The target is a protein from Alphaproteobacteria, annotated as "RNA signal recognition particle 4.5S RNA"; the chain shown may be a single domain. The binder is a nanobody (VHH).

Target sequence: MAFFNVYVAAVPKANKDRFIKHAENVSMAFKDHGATKYVETWGIDVPDGEITSLHKAVQKTDDEDVIVGWVEWPSKDIADAAWPKIMEDPRMAIESAQMPFDGKRMIFGGFEDVVNA

Starting nanobody: DVQLVESGGGLVQPGGSLRLSCAASGFTFSSFIMGWFRQAPGKEREFIGAISWSGTKTYYAISERGRFTISRDNSKNTLYLQMNSLRPEDTAVYYCAAFNLTRLSTNFLDLKQYWGQGTLVTVSS

Computed backbone of the complex, before any changes:
Amino acid sequence: MAFFNVYVAAVPKANKDRFIKHAENVSMAFKDHGATKYVETWGIDVPDGEITSLHKAVQKTDDEDVIVGWVEWPSKDIADAAWPKIMEDPRMAIESAQMPFDGKRMIFGGFEDVVNA
Amino acid sequence: DVQLVESGGGLVQPGGSLRLSCAASGFTFSSFIMGWFRQAPGKEREFIGAISWSGTKTYYAISERGRFTISRDNSKNTLYLQMNSLRPEDTAVYYCAAFNLTRLSTNFLDLKQYWGQGTLVTVSS
């Protein structure tokens, strides 16, 4: 059963190019430690919603867009074993220090596939 | 108190070499990832390279193209940057930084970082 780390964040529109470079560097750390896929997506058609929305979930401002990204792992056990190594990876420290968005508003969780079509 | 003190900066001719040092105190040096950054006048601070706490893994910015070597001596609490084949565009203030990254139950990541005051490197004929 595959395991997924999923992230949602609000990223300043002015920082889109910086975000892409940030994500490329972070992806190398994840892939080198056993992730099978790393994906970042930039919101281009995200509804505002009434009760809730992706915008509301991350308290997006008018100057920001929402991103949804995820990391796929062969299993949760492999992900759990990788995380301590990822946290000591210099690329992760550097990218966290130069994060092009407000990390405090980022939301995240771990998921397993229940349907894989 | 935490201190990171860079030294070894100065004036050097193009093609020359310099070795920068960063002396650390006030924290457990061997538990921190260490990095070098630089900032030229009017520009954003630029990443140069970083080294894992044991010294066994290094990462360099692509722009340095193998001219710079990062090393550390945990017994002396010192980080080094060997810079070779220096060019006028390497003129900047060079900063030492220390990072400890942990995962917290209430926040995704907790980054502890310390920065030095910088040392000026001028590459000019």
């Amino acid at each position: 059963m595959a395991f997924f780390n999923v992230y949602v964040a609000a990223v300043p529109k002015a920082n889109k190019d910086r975000f892409i470079k940030h994500a490329e560097n972070v992806s190398m750390a994840f892939k080198d430690h056993g992730a099978t896929k790393y994906v970042e997506t930039w919101g281009i058609d995200v509804p505002d919603g009434e009760i809730t929305s992706l915008h509301k979930a991350v308290q997006k401002t008018d100057d920001e867009d929402v991103i949804v990204g995820w990391v796929e792992w062969p299993s949760k056990d492999i992900a759990d074993a990788a995380w301590p190594k990822i946290m000591e990876d210099p690329r992760m420290a550097i990218e966290s220090a130069q994060m092009p968005f407000d990390g405090k508003r980022m939301i995240f969780g771990g998921f397993e596939d229940v349907v894989n079509a | 108190d935490v201190q990171l003190v860079e030294s070894g900066g100065g004036l050097v001719q193009p093609g020359g070499s310099l070795r920068l040092s960063c002396a650390a105190s006030g924290f457990t040096f061997s538990s921190f990832i260490m990095g070098w950054f630089r900032q030229a006048p009017g520009k954003e601070r630029e990443f140069i390279g970083a080294i894992s706490w044991s010294g066994t893994k290094t990462y360099y910015a692509i722009s340095e193209r193998g001219r710079f070597t990062i090393s550390r001596d945990n017994s002396k609490n010192t980080l080094y940057l060997q810079m070779n084949s220096l060019r006028p565009e390497d003129t900047a203030v060079y900063y030492c930084a220390a990072f400890n990254l942990t995962r917290l139950s209430t926040n995704f990541l907790d980054l502890k970082q310390y920065w030095g005051q910088g040392t000026l490197v001028t590459v000019s004929s």

The site is a largely helical stretch of the target from Trp83 to Gln98, together with a neighbouring strand that carries Phe108. Numbering runs sequentially along each chain, not by an antibody scheme. All structures and binding outcomes here are predictions, with no measured affinities behind them. Each design is compared with its parent, the best sequence so far.

## Design 1

Binder Tyr59 goes to Trp and Phe99 to Ile. Tyr59, in CDR2, rests on target Pro90 and Arg91, and Phe99, in CDR3, covers target Ala93, Ile94 and Ala97. Predicted binding is reduced. No reliable binding mode emerges, so the loss cannot be traced to either substitution.

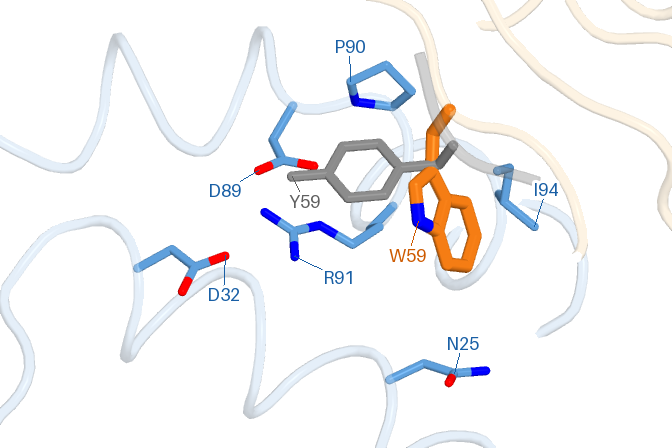
Tyr59 to Trp near target Pro90, Arg91 and Ile94, with the old side chain gray, the new one orange and target residues blue. Each close-up shows one of several predicted models, with close polar atoms joined by dashes; the text counts only contacts that most of the models share.

## Design 2

The substitutions are Ser52 to Asn, Lys57 to Ser and Phe108 to Met. Ser52 sits against target Pro90, and Lys57 forms a salt bridge with target Asp89 near the like-charged Arg91. Binder Phe108 meets target Trp83 and Phe108. The modelled interaction gets weaker, and the complex is too uncertain to show why. The starting nanobody remains the parent.

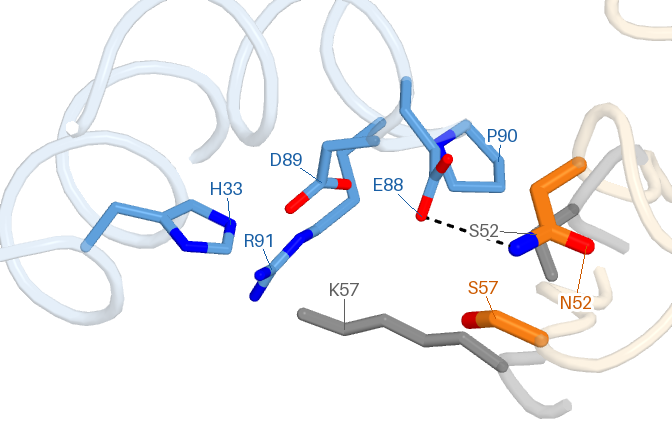
Lys57 to Ser and Ser52 to Asn beside target Asp89, Pro90 and Arg91.

## Design 3

Lys57 to Ser and Phe108 to Met return, now with Leu104 to Ser, which replaces a CDR3 residue with no stable target contact. Predicted binding is improved, and this becomes the parent.

Met108 keeps target Trp83 and Phe108 and adds target Met106, while binder Tyr59 gains target Ile94. Ser57 only grazes target Pro90, and Ser104 target Phe108. Flexible methionine may fit this hydrophobic patch well, and relief of repulsion from target Arg91 may offset the lost salt bridge. The contrast with design 2 suggests that Asn52 hurts, Ser104 helps, or both.

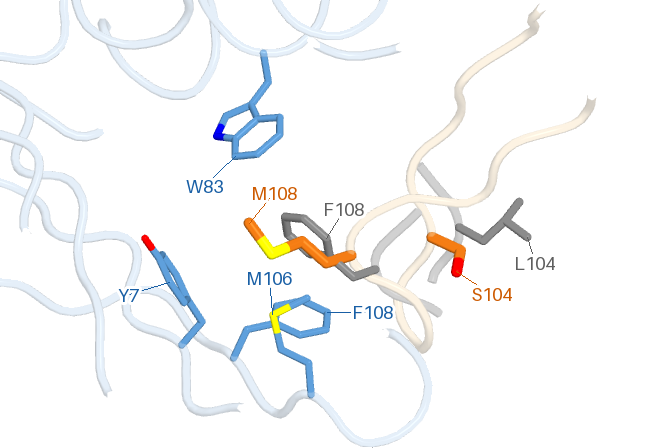
Phe108 to Met and Leu104 to Ser with target Tyr7, Trp83, Met106 and Phe108.

## Design 4

Ile33 goes to Ala and Asn107 to Gly. Ile33, in CDR1, spans target Glu88, Pro90 and Ala93, while Asn107 brushes target Phe108. The predicted effect is negative. Ala33 reaches only Pro90, and binder Met108 loses target Trp83 and Met106. Binder Tyr59 also leaves target Ile94, though Leu111 gains target Ala93. A shorter side chain or a looser CDR3 could be responsible.

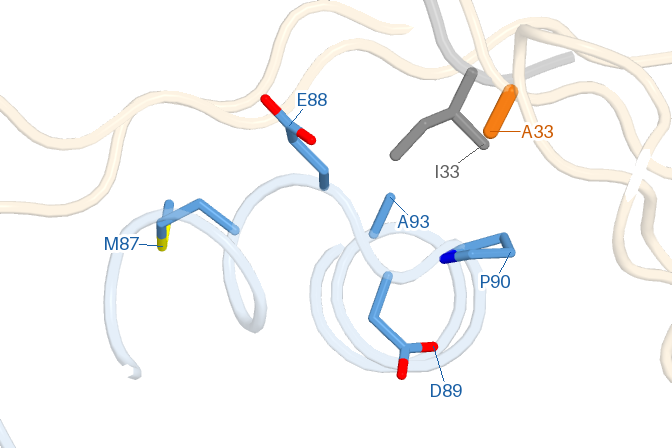
Ile33 to Ala facing target Glu88, Pro90 and Ala93.

## Design 5

This design pairs Ser52 to Arg with Gln113 to Arg. Ser52 adjoins target Pro90, and Gln113 just reaches target Ala97. The modelled interaction gets much weaker, with no dependable placement of the nanobody. Arginine may be too long for the space beside Pro90, but its effect is not isolated.

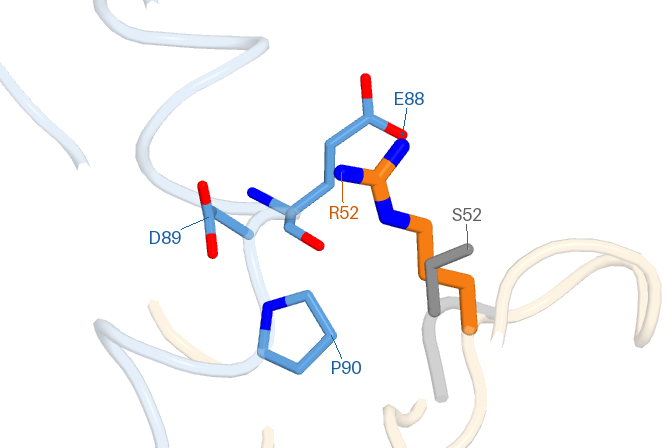
Ser52 to Arg next to target Glu88, Asp89 and Pro90.

## Design 6

In CDR3, Ser105 goes to Leu, Leu111 to Met and Gln113 to Val. Leu111 lies on target Ser96 and Ala97; Ser105 and Gln113 skim target Phe108 and Ala97, respectively. Predicted binding is sharply reduced. The new contacts cannot be trusted, so a disturbed fit around Leu111 is only one possibility.

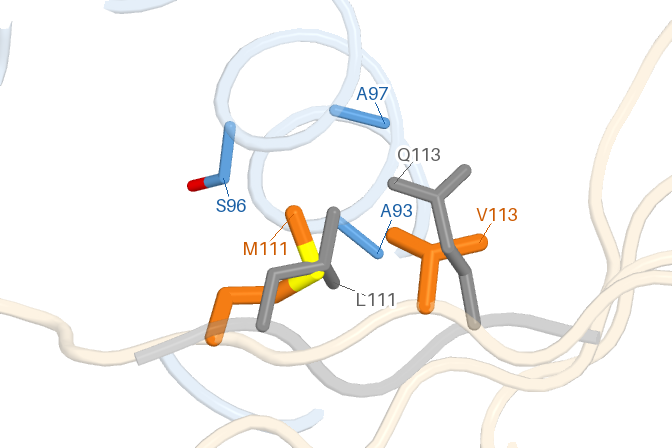
Leu111 to Met and Gln113 to Val by target Ala93, Ser96 and Ala97.

## Design 7

The substitutions are Ser52 to Thr, Thr102 to Ile and Asn107 to His. Ser52 contacts target Pro90, while Thr102 lightly touches target Met87 and Asn107 target Phe108. The predicted effect is strongly negative, and no convincing complex forms. Every design replacing Ser52 fares worse, which hints at limited room, although other substitutions always accompany it.

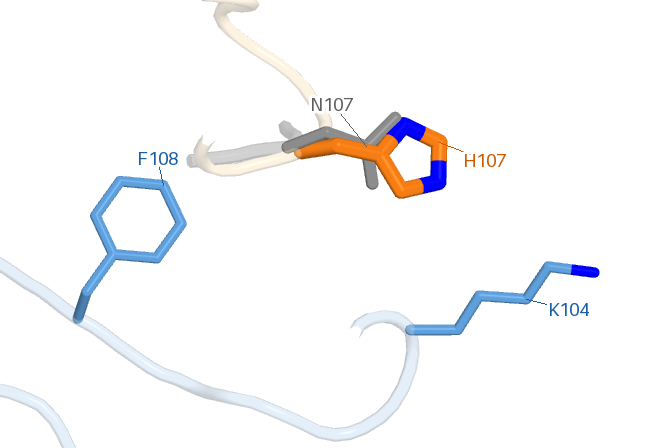
Asn107 to His near target Lys104 and Phe108.

## Design 8

Phe99 goes to Leu and Asn107 to Ser. The Phe99 ring covers target Ala93, Ile94 and Ala97, and Asn107 sits at the edge of target Phe108. The modelled interaction gets stronger, and both substitutions carry forward.

Leu99 holds Ala93 and Ile94, and Ser107 makes glancing contact with target Gly103, Met106 and Phe108. Binder Tyr59 loses target Pro90 and Ile94. These contacts do not readily explain the gain.

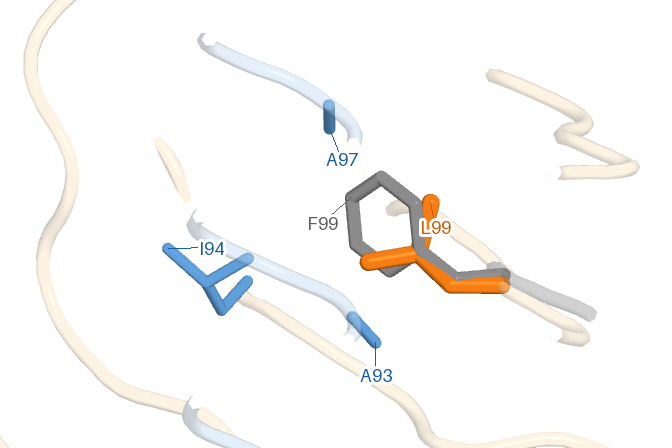
Phe99 to Leu against target Ala93, Ile94 and Ala97.

## Design 9

Ser104 to Leu and Met108 to Phe restore two starting residues. Ser104 grazes target Phe108, and Met108 lies among target Trp83, Met106 and Phe108. Predicted binding is greatly reduced, leaving no trustworthy geometry. Ser104, Met108 or the pair therefore seems important to this parent, perhaps for the shape of CDR3.

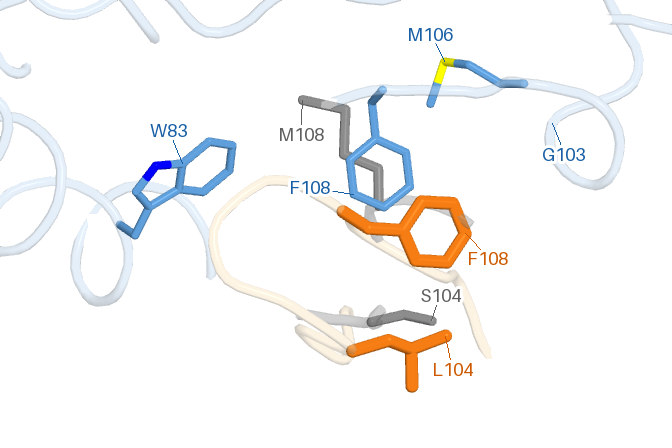
Met108 to Phe and Ser104 to Leu with target Trp83, Met106 and Phe108.

## Design 10

Trp53 goes to Gln, Asn100 to Gln and Thr106 to Ser. Trp53 leans on target Glu88, Asn100 has no lasting target contact, and Thr106 brushes target Phe108. The predicted effect is positive, making this the new parent.

The new residues contact the target much as the old ones do. Elsewhere, binder Tyr59 regains target Pro90 and Ile94, while Leu99 loses Ile94. Polar glutamine may suit the charged Glu88 better than a bulky indole does, but the three substitutions share the credit.

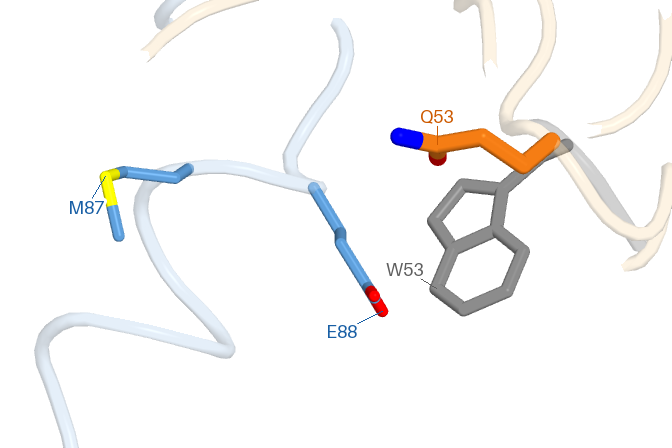
Trp53 to Gln beside target Met87 and Glu88.

## Design 11

The substitutions are Ile33 to Thr, Ser107 to Asn and Met108 to Phe. Ile33 spans target Glu88, Pro90 and Ala93, and Ser107 skims target Phe108. Met108 now contacts target Tyr7, Trp83, Met106 and Phe108. Predicted binding is essentially unchanged, and the parent stays.

Thr33 keeps Pro90 and Ala93, and binder Phe108 keeps all of its patch but Tyr7, which may be packing enough. Since Phe is tolerated here, Leu104 becomes the likelier cause of the loss in design 9, though the backgrounds differ.

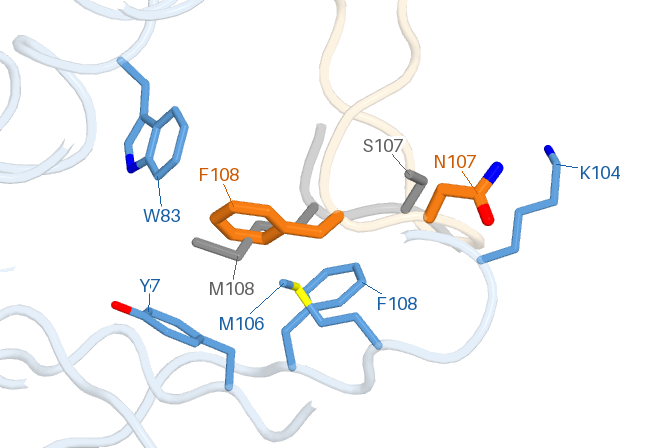
Met108 to Phe and Ser107 to Asn near target Tyr7, Trp83, Met106 and Phe108.

## Design 12

Ser57 goes to Phe, Tyr59 to Ile and Leu101 to Tyr. Ser57 rests on target Pro90, Tyr59 on target Pro90, Arg91 and Ile94, and Leu101 on target Met87, Met92 and Ala93. The modelled interaction gets far weaker.

Tyr101 hydrogen-bonds to target Ser96 and the Met92 backbone, and binder Met108 and Leu109 find new partners. However, Ile59 misses target Ile94, binder Arg103 loses target Trp83 and Met87, and Met108 loses target Met106. The added hydrogen bonds apparently do not repay the rearranged packing.

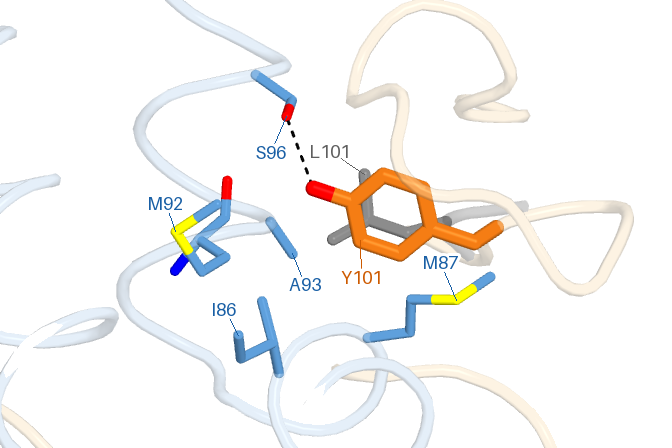
Leu101 to Tyr among target Met87, Met92, Ala93 and Ser96.

## Design 13

This design combines Leu101 to Ser, Ser107 to Asn and Leu109 to Tyr. Leu101 contacts target Met87, Met92 and Ala93, Leu109 contacts target Trp83 and Met87, and Ser107 grazes target Phe108. The predicted effect is strongly negative. No clear binding mode results, but losing both leucines around Met87 is a plausible cause.

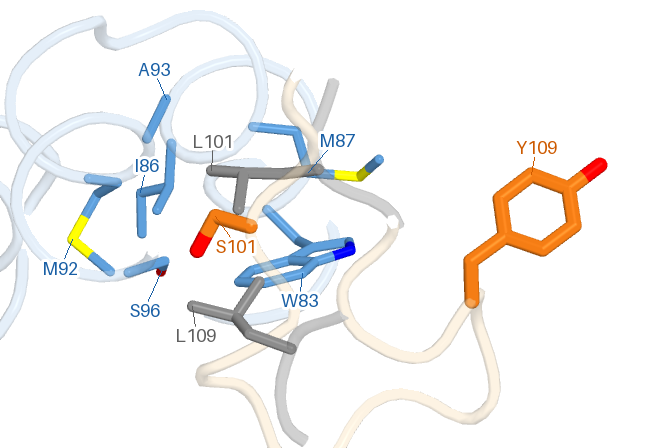
Leu101 to Ser and Leu109 to Tyr around target Trp83, Met87 and Met92.

## Design 14

Leu99 to Phe and Ser107 to Asn reverse design 8. In this parent, Leu99 lies on target Ala93 and Ala97, and Ser107 just touches target Phe108. Predicted binding is about the same, so the parent is kept. Phe99 adds target Ile94, while binder Met108 loses target Tyr7. The earlier advantage of Leu99 with Ser107 seems to depend on the surrounding sequence.

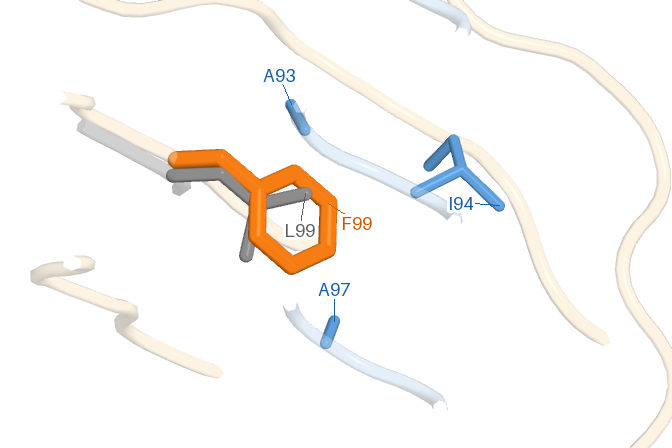
Leu99 to Phe over target Ala93, Ile94 and Ala97.

## Design 15

Ala50 goes to Phe and Met108 to Val. Ala50 sits against target Ile94, and Met108 against target Tyr7, Trp83, Met106 and Phe108. The modelled interaction gets much weaker, and the nanobody has no settled position. A ring may crowd Ile94, or valine may be too short for its patch.

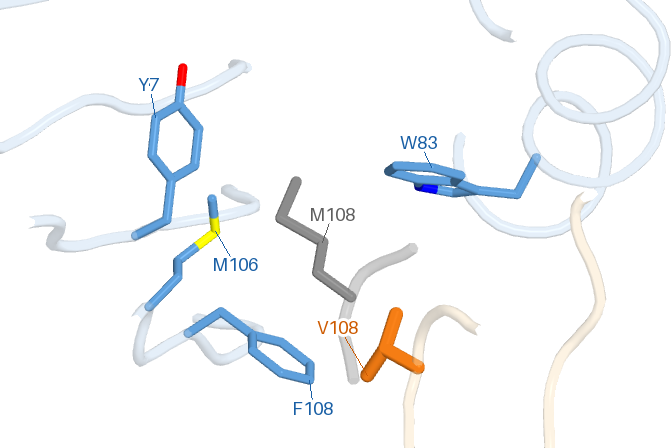
Met108 to Val, laid onto the parent's pose, with target Tyr7, Trp83, Met106 and Phe108.

## Design 16

The substitutions are Arg103 to Val and Ser106 to Trp. Arg103 lies along target Trp83 and Met87, and Ser106 brushes target Phe108. Predicted binding is greatly reduced.

Val103 keeps only Met87, and Trp106 finds no stable partner. Binder Met108 also loses target Trp83, and Tyr59 loses target Ile94. Uncovering Trp83 is a likely cost, since a long arginine can lie across an indole ring in a way valine cannot.

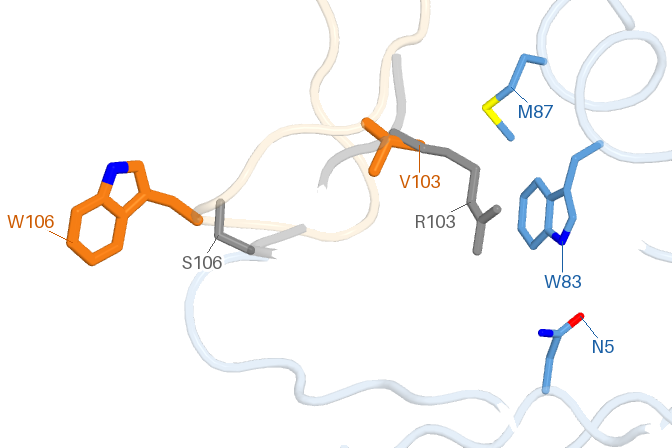
Arg103 to Val and Ser106 to Trp with target Asn5, Trp83 and Met87.

## Design 17

Ala50 goes to Arg, Leu101 to His and Met108 to Phe. Ala50 touches target Ile94, Leu101 meets target Met87, Met92 and Ala93, and Met108 fills the patch around target Trp83. The predicted effect is strongly negative, with no credible complex to inspect. Binder Phe108 is tolerated in design 11, so suspicion falls on the polar side chains placed at hydrophobic contacts.

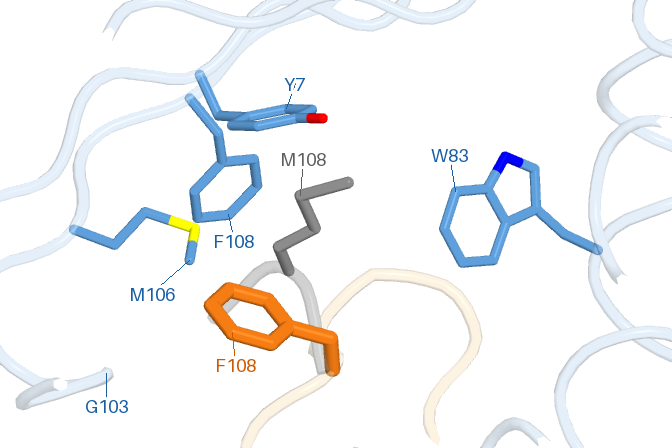
Met108 to Phe, laid onto the parent's pose, near target Tyr7, Trp83, Met106 and Phe108.

## The final design and what the predictions favor

Design 10 is the best overall, carrying Trp53 to Gln, Lys57 to Ser, Phe99 to Leu, Asn100 to Gln, Leu104 to Ser, Thr106 to Ser, Asn107 to Ser and Phe108 to Met. Its predicted binding is much improved over the start, and its interface is modelled with moderate confidence.

Final sequence: DVQLVESGGGLVQPGGSLRLSCAASGFTFSSFIMGWFRQAPGKEREFIGAISQSGTSTYYAISERGRFTISRDNSKNTLYLQMNSLRPEDTAVYYCAALQLTRSSSSMLDLKQYWGQGTLVTVSS

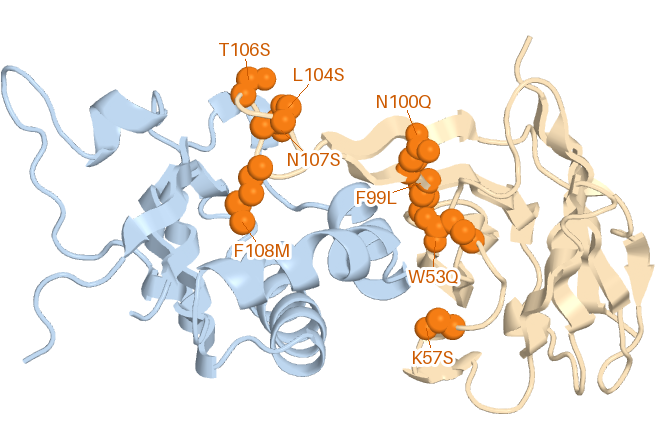
The final complex, with the target pale blue, the binder pale orange and side chains that differ from the start as orange spheres.

The predictions favor close, mostly hydrophobic packing, although substitutions always come in groups and each positional preference is an inference. Around target Pro90 and Ile94, they favor small binder residues at 50 and 52 and tyrosine at 59, beside the unvaried framework Phe37 and Phe47. Binder position 33 accepts branched Ile or Thr, and 99 accepts Leu or Phe.

Around target Trp83 and Met87, the favored binder residues are leucines at 101 and 109, a long arginine at 103, and Met or Phe at 108. Binder Leu111 covers target Ser96 and Ala97. At the binder's rim, polar Gln53 and serines at 57, 104 and 106 accompany the gains.

The predictions argue against adding bulk at binder 50, 52, 104 or 106, replacing the CDR3 contact leucines with polar residues, and giving up packing on target Trp83, even for new hydrogen bonds.